The starting design was a 66-residue minibinder, two helices joined by a loop, and it had no reliably predicted position on its target, a bacterial lambda phage tail tube protein N-terminal domain-containing protein. All structures and changes in binding described here were computed, not measured.

Target sequence: MALGKRTKFHRVTTVAEVETSNLVGEIIEIDGLSPTRDTEEDTTYACEDDGDARTYERGQLEPGELTVKIKFKKAENVQAKEMEDEFYAANIDDDEKHMGLYEMHYPITGNPTRKFKAIITGVSEPLPANENMTQEFKFKLSGKIERGTWVEV

Starting binder sequence: SELLEKILEVLQYAMDQVKKVMESSDDDLDEEDLEQIKSYIRNAVKATLKLMKREKKRQAKKKKNN

Computed backbone of the complex, before any changes:
């Protein structure tokens, strides 16, 4: 394992029908990735055991929103530039959803990951920080959050 | 063959990413640059192994059905 272990942010791309997880940079600030579940009221007057109390069913998973500030070298970072280009891309095609696939790699025992689909909803301008650049990305998550592991080759 | 074409695509993608890292670093690669390069190479190896495994499964199923 390399020095300075931090959670790493990856962008997953498909090449030759194979998903590859591409390092974007190290996460220095994170807010979100706090999924919730809503409840849905299913009260009926046919169920006398509950009286006039409201009853609820478990709703759909809400994967939420995520903001990450990523540290990387210079503005020539390929993945950060492609994410920025994705954010600014126009909606030209009806089927183009601009939905990306992303993955966080945690530097703890078991090499856990969190993988999710998301739309980039915000991008900061890159800022210099000593010898590095930092850039903030905001996401609206969609669908499930996959919990997994990564394997170092 | 189709497997070889896919493997070449995976390798070409990794080569392109490594070249971009090297171009931004002006011949002085720091620890972060080396980590990025290692990541792209690792991804290419993983993808190649997955492609080979899928092909072995596909050929085994094809022989069973024939």
């Amino acid at each position: 394992m390399a020095l300075g272990k931090r959670t790493k942010f990856h962008r997953v791309t498909t090449v030759a029908e194979v998903e590859t997880s591409n390092l974007v940079g190290e996460i220095i600030e994170i807010d979100g990735l706090s999924p919730t579940r809503d409840t849905e009221e299913d009260t009926t007057y046919a169920c006398e055991d509950d009286g006039d109390a409201r009853t609820y069913e478990r709703g759909q998973l809400e994967p939420g929103e995520l903001t990450v500030k990523i540290k990387f070298k210079k503005a020539e970072n390929v993945q950060a530039k492609e994410m920025e280009d994705e954010f600014y891309a126009a909606n030209i095609d009806d089927d183009e959803k601009h939905m990306g696939l992303y993955e966080m790699h945690y530097p703890i025992t078991g090499n856990p990951t969190r993988k999710f689909k998301a739309i980039i909803t915000g991008v900061s301008e890159p800022l210099p920080a000593n010898e590095n650049m930092t850039q903030e990305f905001k996401f609206k998550l969609s669908g499930k959050i996959e919990r997994g592991t990564w394997v170092e080759v | 063959s189709e497997l070889l074409e896919k493997i070449l695509e995976v390798l070409q993608y990794a080569m392109d990413q490594v070249k971009k890292v090297m171009e931004s670093s002006d011949d002085d690669l720091d620890e972060e640059d080396l980590e990025q390069i290692k990541s792209y190479i690792r991804n290419a190896v993983k993808a190649t192994l997955k492609l080979m495994k899928r092909e072995k499964k596909r050929q085994a199923k094809k022989k069973k059905n024939n």

## Mutant 1

Swapping the binder's glutamate 9 to glutamine and glutamate 32 to phenylalanine made essentially no change to predicted binding. Each helix lost a negative charge, but the binder still had no dependable placement, so there were no contacts to compare. The starting design remained the current lead.

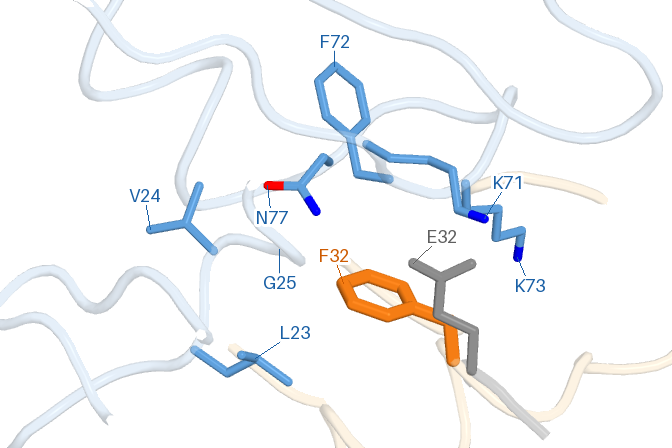
Glutamate 32 to phenylalanine, with the old side chain gray, the new one orange, and target residues including Lys71, Phe72 and Lys73 blue. These views use one predicted model apiece and draw its polar contacts as dashes; the description keeps to bonds found in a majority of the models.

## Mutant 2

Built into the current lead, serine 24 to leucine and glutamate 32 to aspartate tightened predicted binding. The binder now took a defined position, with Leu24 on its first helix against target Glu76 and Val78, and Asp32 on its second against target Lys73. Leucine plausibly gave the valine a nonpolar partner while the shorter acid suited the lysine, though neither swap was tested alone. Both were carried forward.

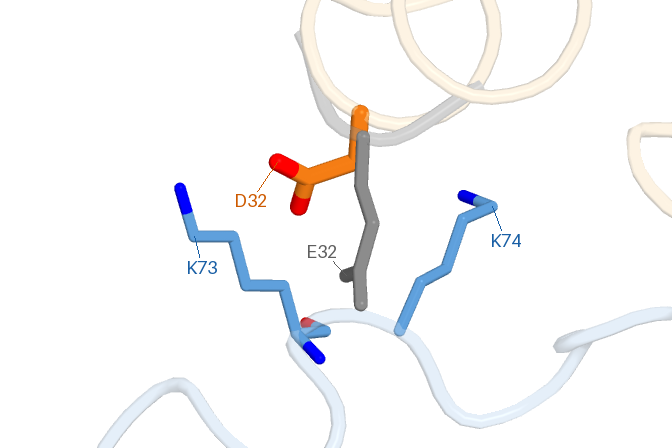
Glutamate 32 to aspartate by target Lys73 and Lys74, with the old binder overlaid on the new pose.

## Mutant 3

With arginine 42 to glutamate and leucine 51 to tyrosine, predicted binding went down. On the lead's second helix, Arg42 had grazed target Val153 and Leu51 had rested on target Val18. The mutant could not be placed reliably, perhaps because tyrosine was too bulky beside the valine, and it was dropped.

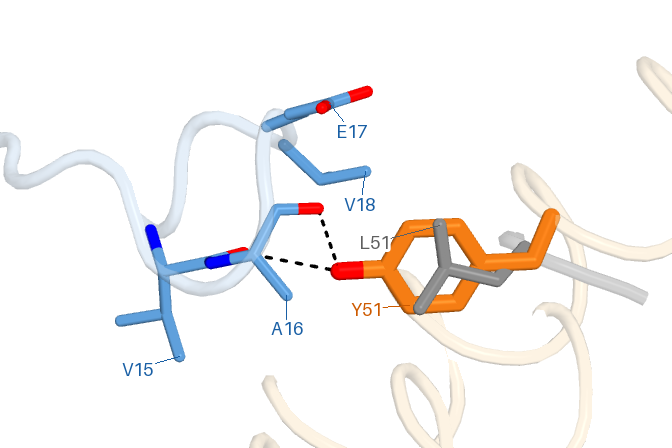
Leucine 51 to tyrosine beside target Val15 through Val18.

## Mutant 4

Lysine 6 to arginine with aspartate 33 to glutamate was a predicted regression from the current lead. Binder Lys6 had touched target Ala16 and formed a salt bridge with Glu17, while binder Asp33 had paired with target Lys74. Both swaps kept their charge, yet the pose became uncertain, suggesting that side-chain length or shape mattered. Neither was kept.

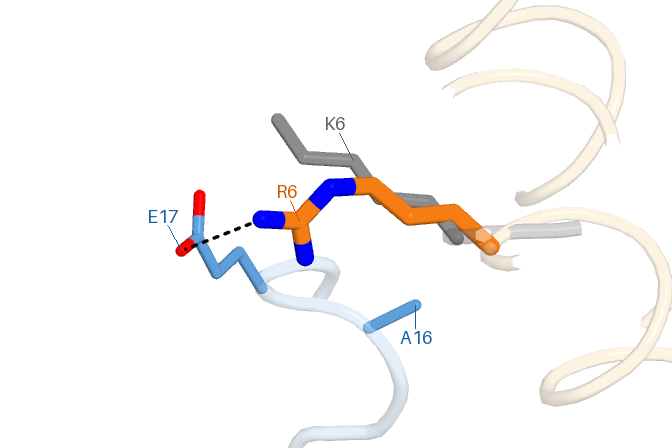
Lysine 6 to arginine beside target Ala16 and Glu17.

## Mutant 5

Introducing asparagine 43 to threonine and alanine 47 to glutamate greatly loosened modelled binding. Binder Asn43 had lain against target Thr20 and hydrogen-bonded to Asn22, and binder Ala47 had sat on target Val18. Threonine may have fallen short of that bond, and glutamate may have forced a charge against the valine. The mutant had no clear placement and was discarded.

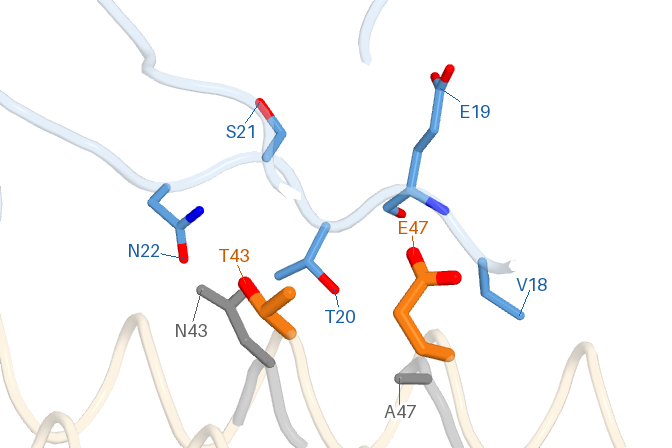
Asparagine 43 to threonine and alanine 47 to glutamate along target Val18 through Asn22.

## Mutant 6

For leucine 24 to arginine and tyrosine 40 to arginine, the predicted direction of binding was downward. Binder Leu24 had covered target Glu76 and Val78, and binder Tyr40 had hydrogen-bonded to target Gln79. Flexible, charged arginines were probably poor substitutes at one or both sites. No trustworthy pose emerged, and the lead stood.

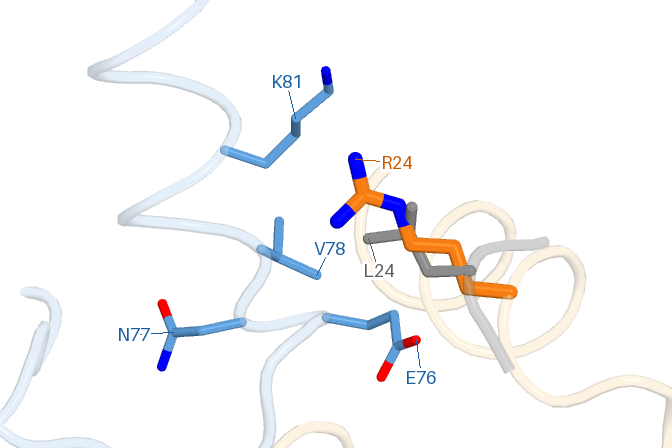
Leucine 24 to arginine near target Glu76, Val78 and Lys81, with the mutant overlaid on the earlier pose.

## Mutant 7

Lysine 6 to arginine, this time with aspartate 32 to asparagine, was a step back in predicted binding. The swaps reshaped the partner of target Glu17 and removed the negative charge beside target Lys73, leaving the placement unresolved. Arginine 6 had now featured in two setbacks, though never alone. The mutant was set aside.

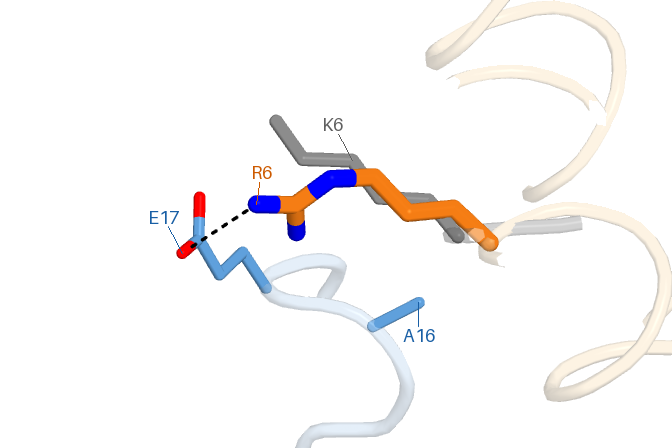
Lysine 6 to arginine, with target Ala16 and Glu17.

## Mutant 8

Added to the current lead, arginine 42 to tryptophan and arginine 54 to lysine roughly preserved predicted binding. Binder Trp42 met target Val153 more fully than arginine had, but binder Lys46 lost its packing there, possibly cancelling the gain. Binder Lys54 retained the hydrogen bond to the backbone of target Glu17. The lead was unchanged.

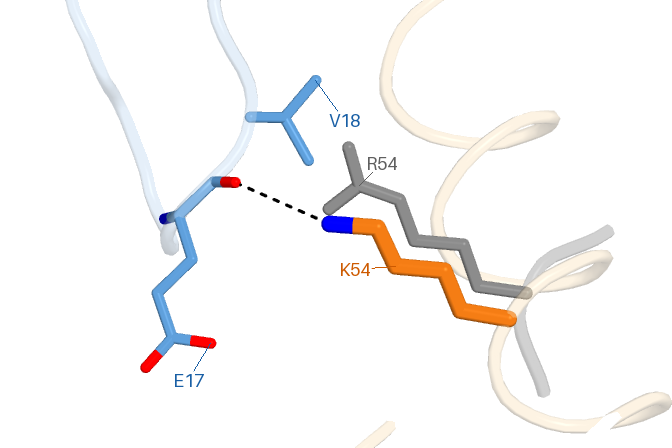
Arginine 54 to lysine beside target Glu17 and Val18.

## Mutant 9

Serine 39 to glutamine and lysine 50 to valine moved predicted binding upward. Binder Ser39 had made no lasting contact, whereas the longer glutamine reached target Asn22 and hydrogen-bonded to the backbone of Leu23. Binder Val50 stayed against target Val18 but gave up lysine's bond to the backbone of Glu19, and binder Lys46 eased off target Val153. The new contacts apparently outweighed these losses, and this mutant became the current lead.

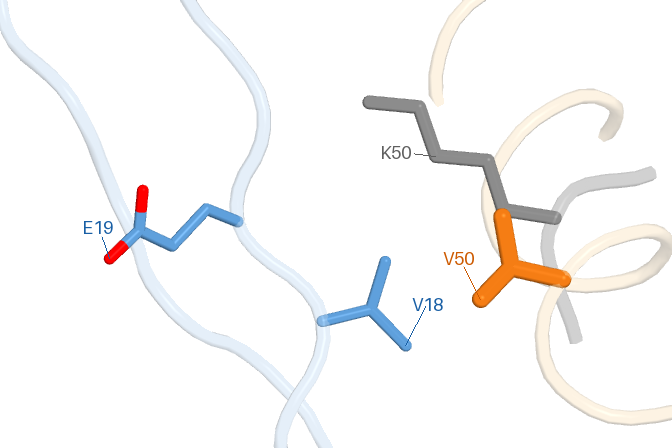
Lysine 50 to valine beside target Val18 and Glu19.

## Mutant 10

Tyrosine 13 to phenylalanine with glutamine 17 to phenylalanine was a large predicted regression. On the lead's first helix, Tyr13 had leaned on target Val15 and Gln17 had hydrogen-bonded to target Glu82. Phenylalanine's side chain cannot make that bond, which may have contributed to the loss of a defined pose in this background. The lead stayed as it was.

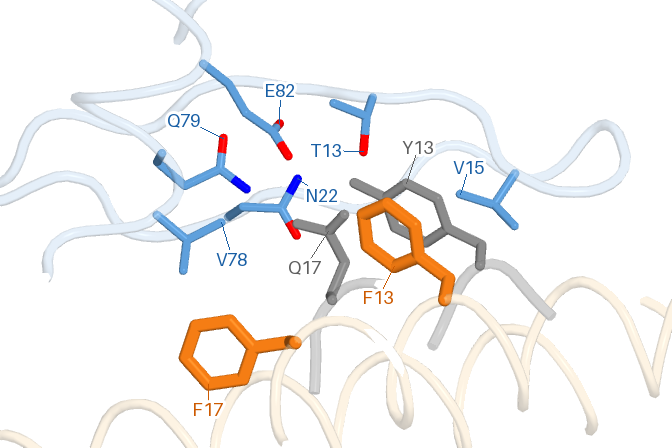
Tyrosine 13 and glutamine 17, each to phenylalanine, near target Thr13, Val15 and Glu82.

## Mutant 11

Together, glutamate 9 to histidine, leucine 24 to lysine, tyrosine 40 to phenylalanine and arginine 54 to phenylalanine sharply weakened computed binding. Binder Glu9 had touched target Val15 and Ala16, and binder Leu24 had met target Glu76 and Val78. The phenylalanines removed the groups that had hydrogen-bonded to target Gln79 and the Glu17 backbone. With no firm pose, no single swap could be blamed, and none was kept.

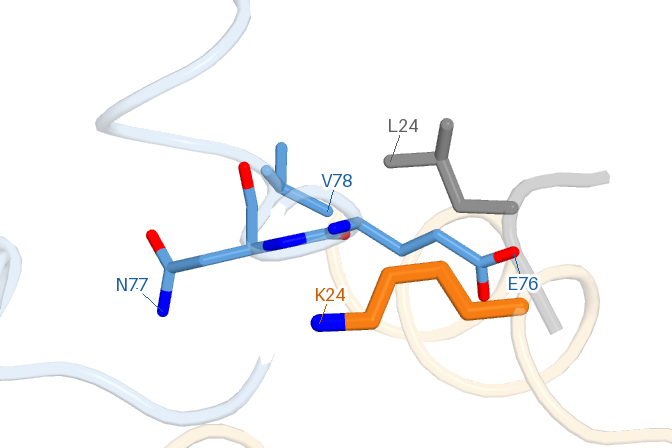
Leucine 24 to lysine beside target Glu76, Asn77 and Val78.

## Mutant 12

With aspartate 32 to tyrosine and arginine 54 to histidine, predicted binding fell steeply. Binder Tyr32 still lay against target Lys73, but offered no opposite charge. Binder His54, probably too short, lost arginine's hydrogen bond to the backbone of target Glu17 and found no steady replacement. Both swaps were dropped.

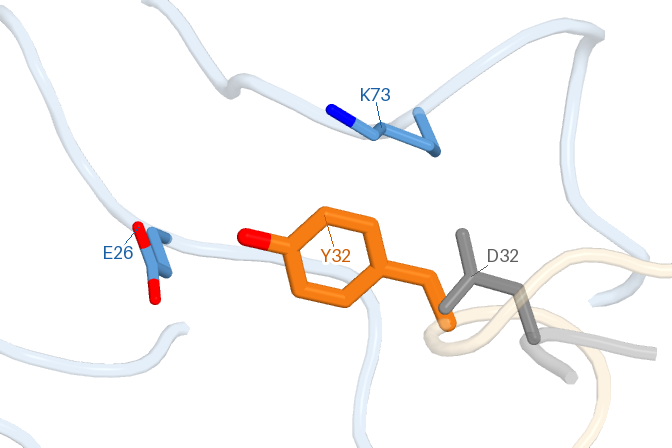
Aspartate 32 to tyrosine near target Glu26 and Lys73.

## Mutant 13

Glutamate 9 to alanine, tyrosine 13 to phenylalanine, glutamine 17 to phenylalanine and lysine 46 to phenylalanine gave a large predicted improvement on the current lead. Binder Ala9 only brushed target Val15, while binder Phe13 covered both Val15 and Thr13 of the target. Binder Phe17 lay against target Glu82 in place of the hydrogen bond, and binder Phe46 settled on target Val153, which lysine had scarcely reached. Elsewhere, binder Val10 gained contact with target Val15, and binder Lys20 formed a salt bridge with target Asp85.

The same swaps at 13 and 17 had fared badly in mutant 10, so the reversal depended on Ala9, Phe46 or both. Perhaps trimming position 9 let the first helix seat more closely, or Phe46 supplied another anchor. All four swaps were carried forward.

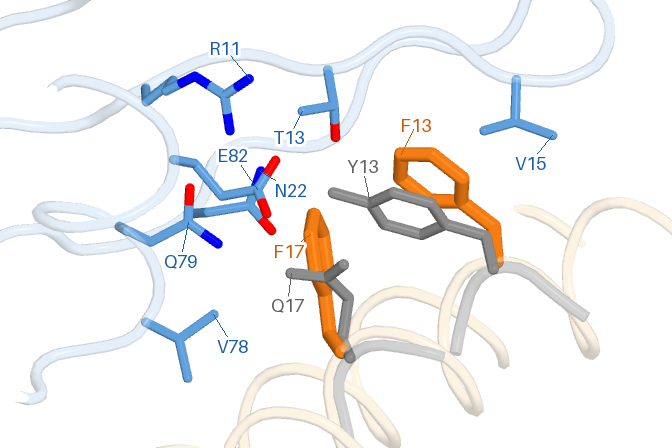
Glutamine 17 and tyrosine 13, each to phenylalanine, with target residues including Thr13, Val15, Gln79 and Glu82.

## Mutant 14

Placed in the new lead, aspartate 33 to glutamine, glutamine 39 to methionine, alanine 47 to valine and leucine 51 to tyrosine greatly loosened predicted binding. The first two removed the charge that paired with target Lys74 and the amide that bonded to the backbone of target Leu23. The others added bulk at target Val18 and may have crowded it. The mutant lacked a reliable pose and was discarded.

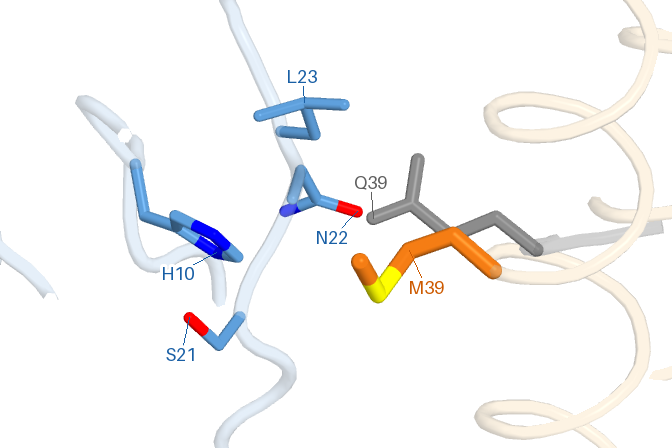
Glutamine 39 to methionine near target His10, Ser21, Asn22 and Leu23.

## Mutant 15

Alanine 9 to serine, leucine 24 to isoleucine, asparagine 43 to aspartate and phenylalanine 46 to isoleucine sent modelled binding far downward. Binder Asn43 had hydrogen-bonded to target Asn22 and the Ser21 backbone, and aspartate lacks its donor group. The other swaps altered side chains facing target Val15, Val78 and Val153, possibly spoiling their fit. Placement became uncertain, and the lead stood.

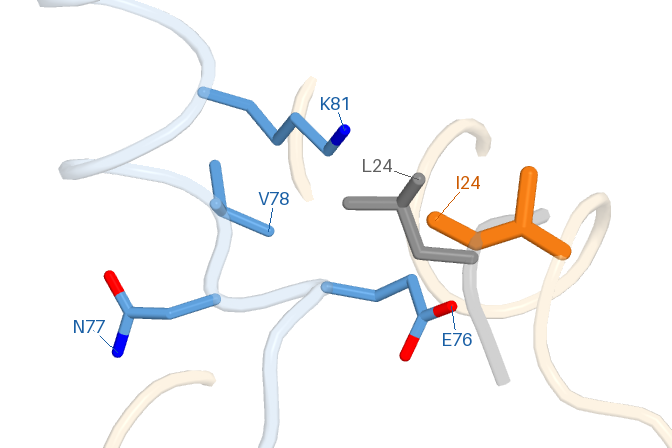
Leucine 24 to isoleucine near target Glu76, Val78 and Lys81, with the mutant overlaid on the earlier pose.

## Mutant 16

Glutamine 36 to aspartate, phenylalanine 17 to asparagine, alanine 47 to tyrosine and arginine 54 to lysine amounted to a major predicted regression. Binder Asn17 only skimmed target Val78, Gln79 and Glu82, and binder Asp36 lost a light touch on target Asn77 and Val78. Unlike in mutant 8, binder Lys54 missed target Glu17. Binder Tyr47 kept target Val18, reached Thr20 and bonded to the Ser21 backbone, but its bulk may have shifted the helices. Although the binder gained contacts through Lys6, Phe13 and Asp33, its Val10, Lys20 and Gln39 lost theirs with target Val15, Asp85 and Asn22, respectively. Nothing was kept.

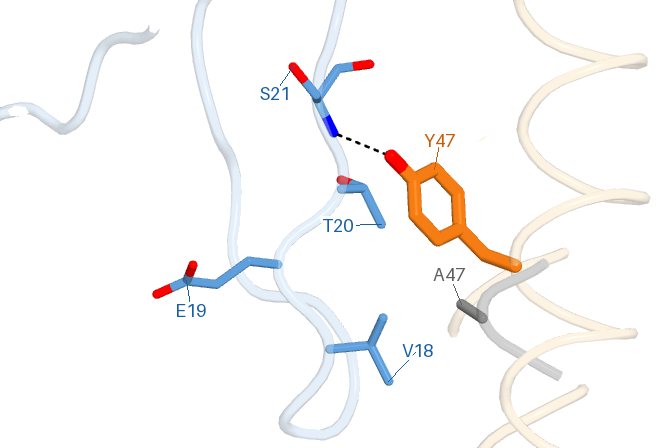
Alanine 47 to tyrosine along target Val18 through Ser21.

## Mutant 17

Introducing aspartate 26 to glycine and leucine 34 to lysine severely weakened predicted binding. Neither binder residue had held a steady contact with the target, so contacts did not explain the result or the unresolved pose. A floppier loop or disturbed packing between the helices may have been responsible. The lead was retained.

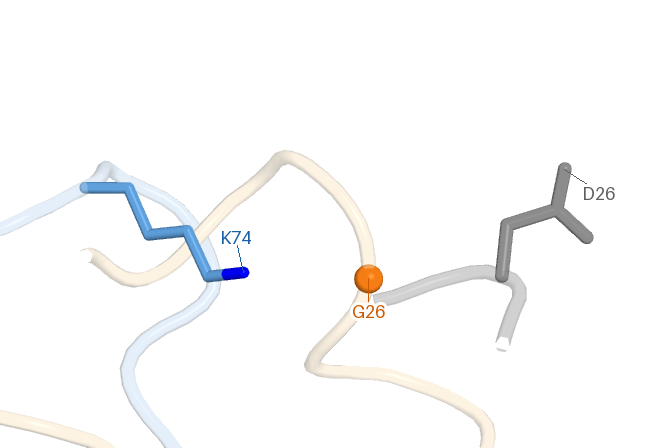
Aspartate 26 to glycine and target Lys74, with the mutant overlaid on the earlier pose.

## Mutant 18

For aspartate 30 to glutamate, glutamine 36 to glutamate, tyrosine 40 to histidine and asparagine 43 to tyrosine, predicted binding dropped sharply. In the lead, Asp30 had formed a salt bridge with target Lys74, and Gln36 had grazed target Asn77 and Val78. Binder Tyr40 and Asn43 had both met target Asn22, with hydrogen bonds extending to Gln79 and the Ser21 backbone. A large ring at 43 may have disrupted this polar cluster. The mutant found no convincing placement and was dropped.

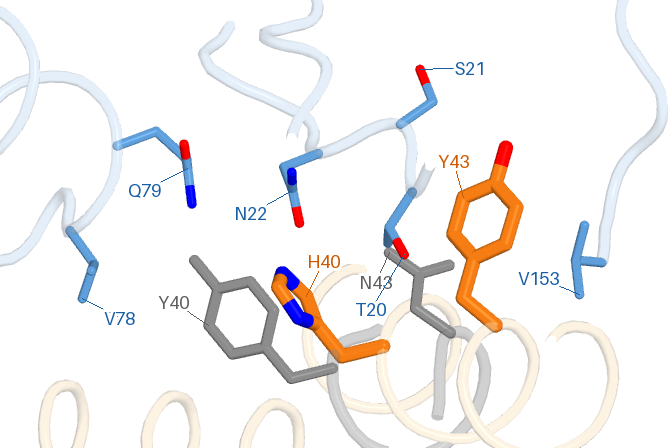
Asparagine 43 to tyrosine and tyrosine 40 to histidine near target Thr20, Ser21, Asn22 and Gln79.

## What the predictions favored

The best design overall was mutant 13, which also carried the swaps of mutants 2 and 9. It had a confidently modelled interface and far better predicted binding than the start.

Final binder sequence: SELLEKILAVLQFAMDFVKKVMELSDDDLDEDDLEQIKQYIRNAVFATLVLMKREKKRQAKKKKNN

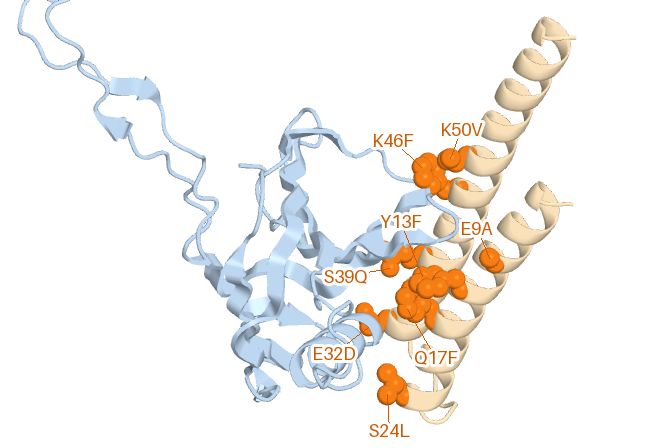
The whole final complex, with the target pale blue, the binder pale orange and side chains that differ from the start as orange spheres.

The predictions favored a binder that covered the target's exposed valines with nonpolar side chains. On the first helix, Val10 and Phe13 met target Val15, while Val21 and Leu24 met target Val78, with Phe17 between them against target Glu82. On the second, a small Ala47 and the aliphatic Val50 and Leu51 surrounded target Val18, and Phe46 covered target Val153.

Polar side chains of suitable reach completed the interface. Binder Gln39, Tyr40 and Asn43 hydrogen-bonded to target Ser21 through Leu23 and to Gln79, while binder Arg42 and Arg54 reached the target backbone at Val153 and Glu17. Binder aspartates 30, 32 and 33 faced target Lys73 and Lys74, and binder Lys20 paired with target Glu82 and Asp85.

Because swaps always came in groups, the warnings are inferences. The predictions argued against positive charge at binder position 24, extra bulk at 47 or 51, neutralizing 32 or 33, and replacing Lys6, Tyr40 or Asn43. They favored phenylalanines at 13 and 17 only when alanine 9 and phenylalanine 46 came with them.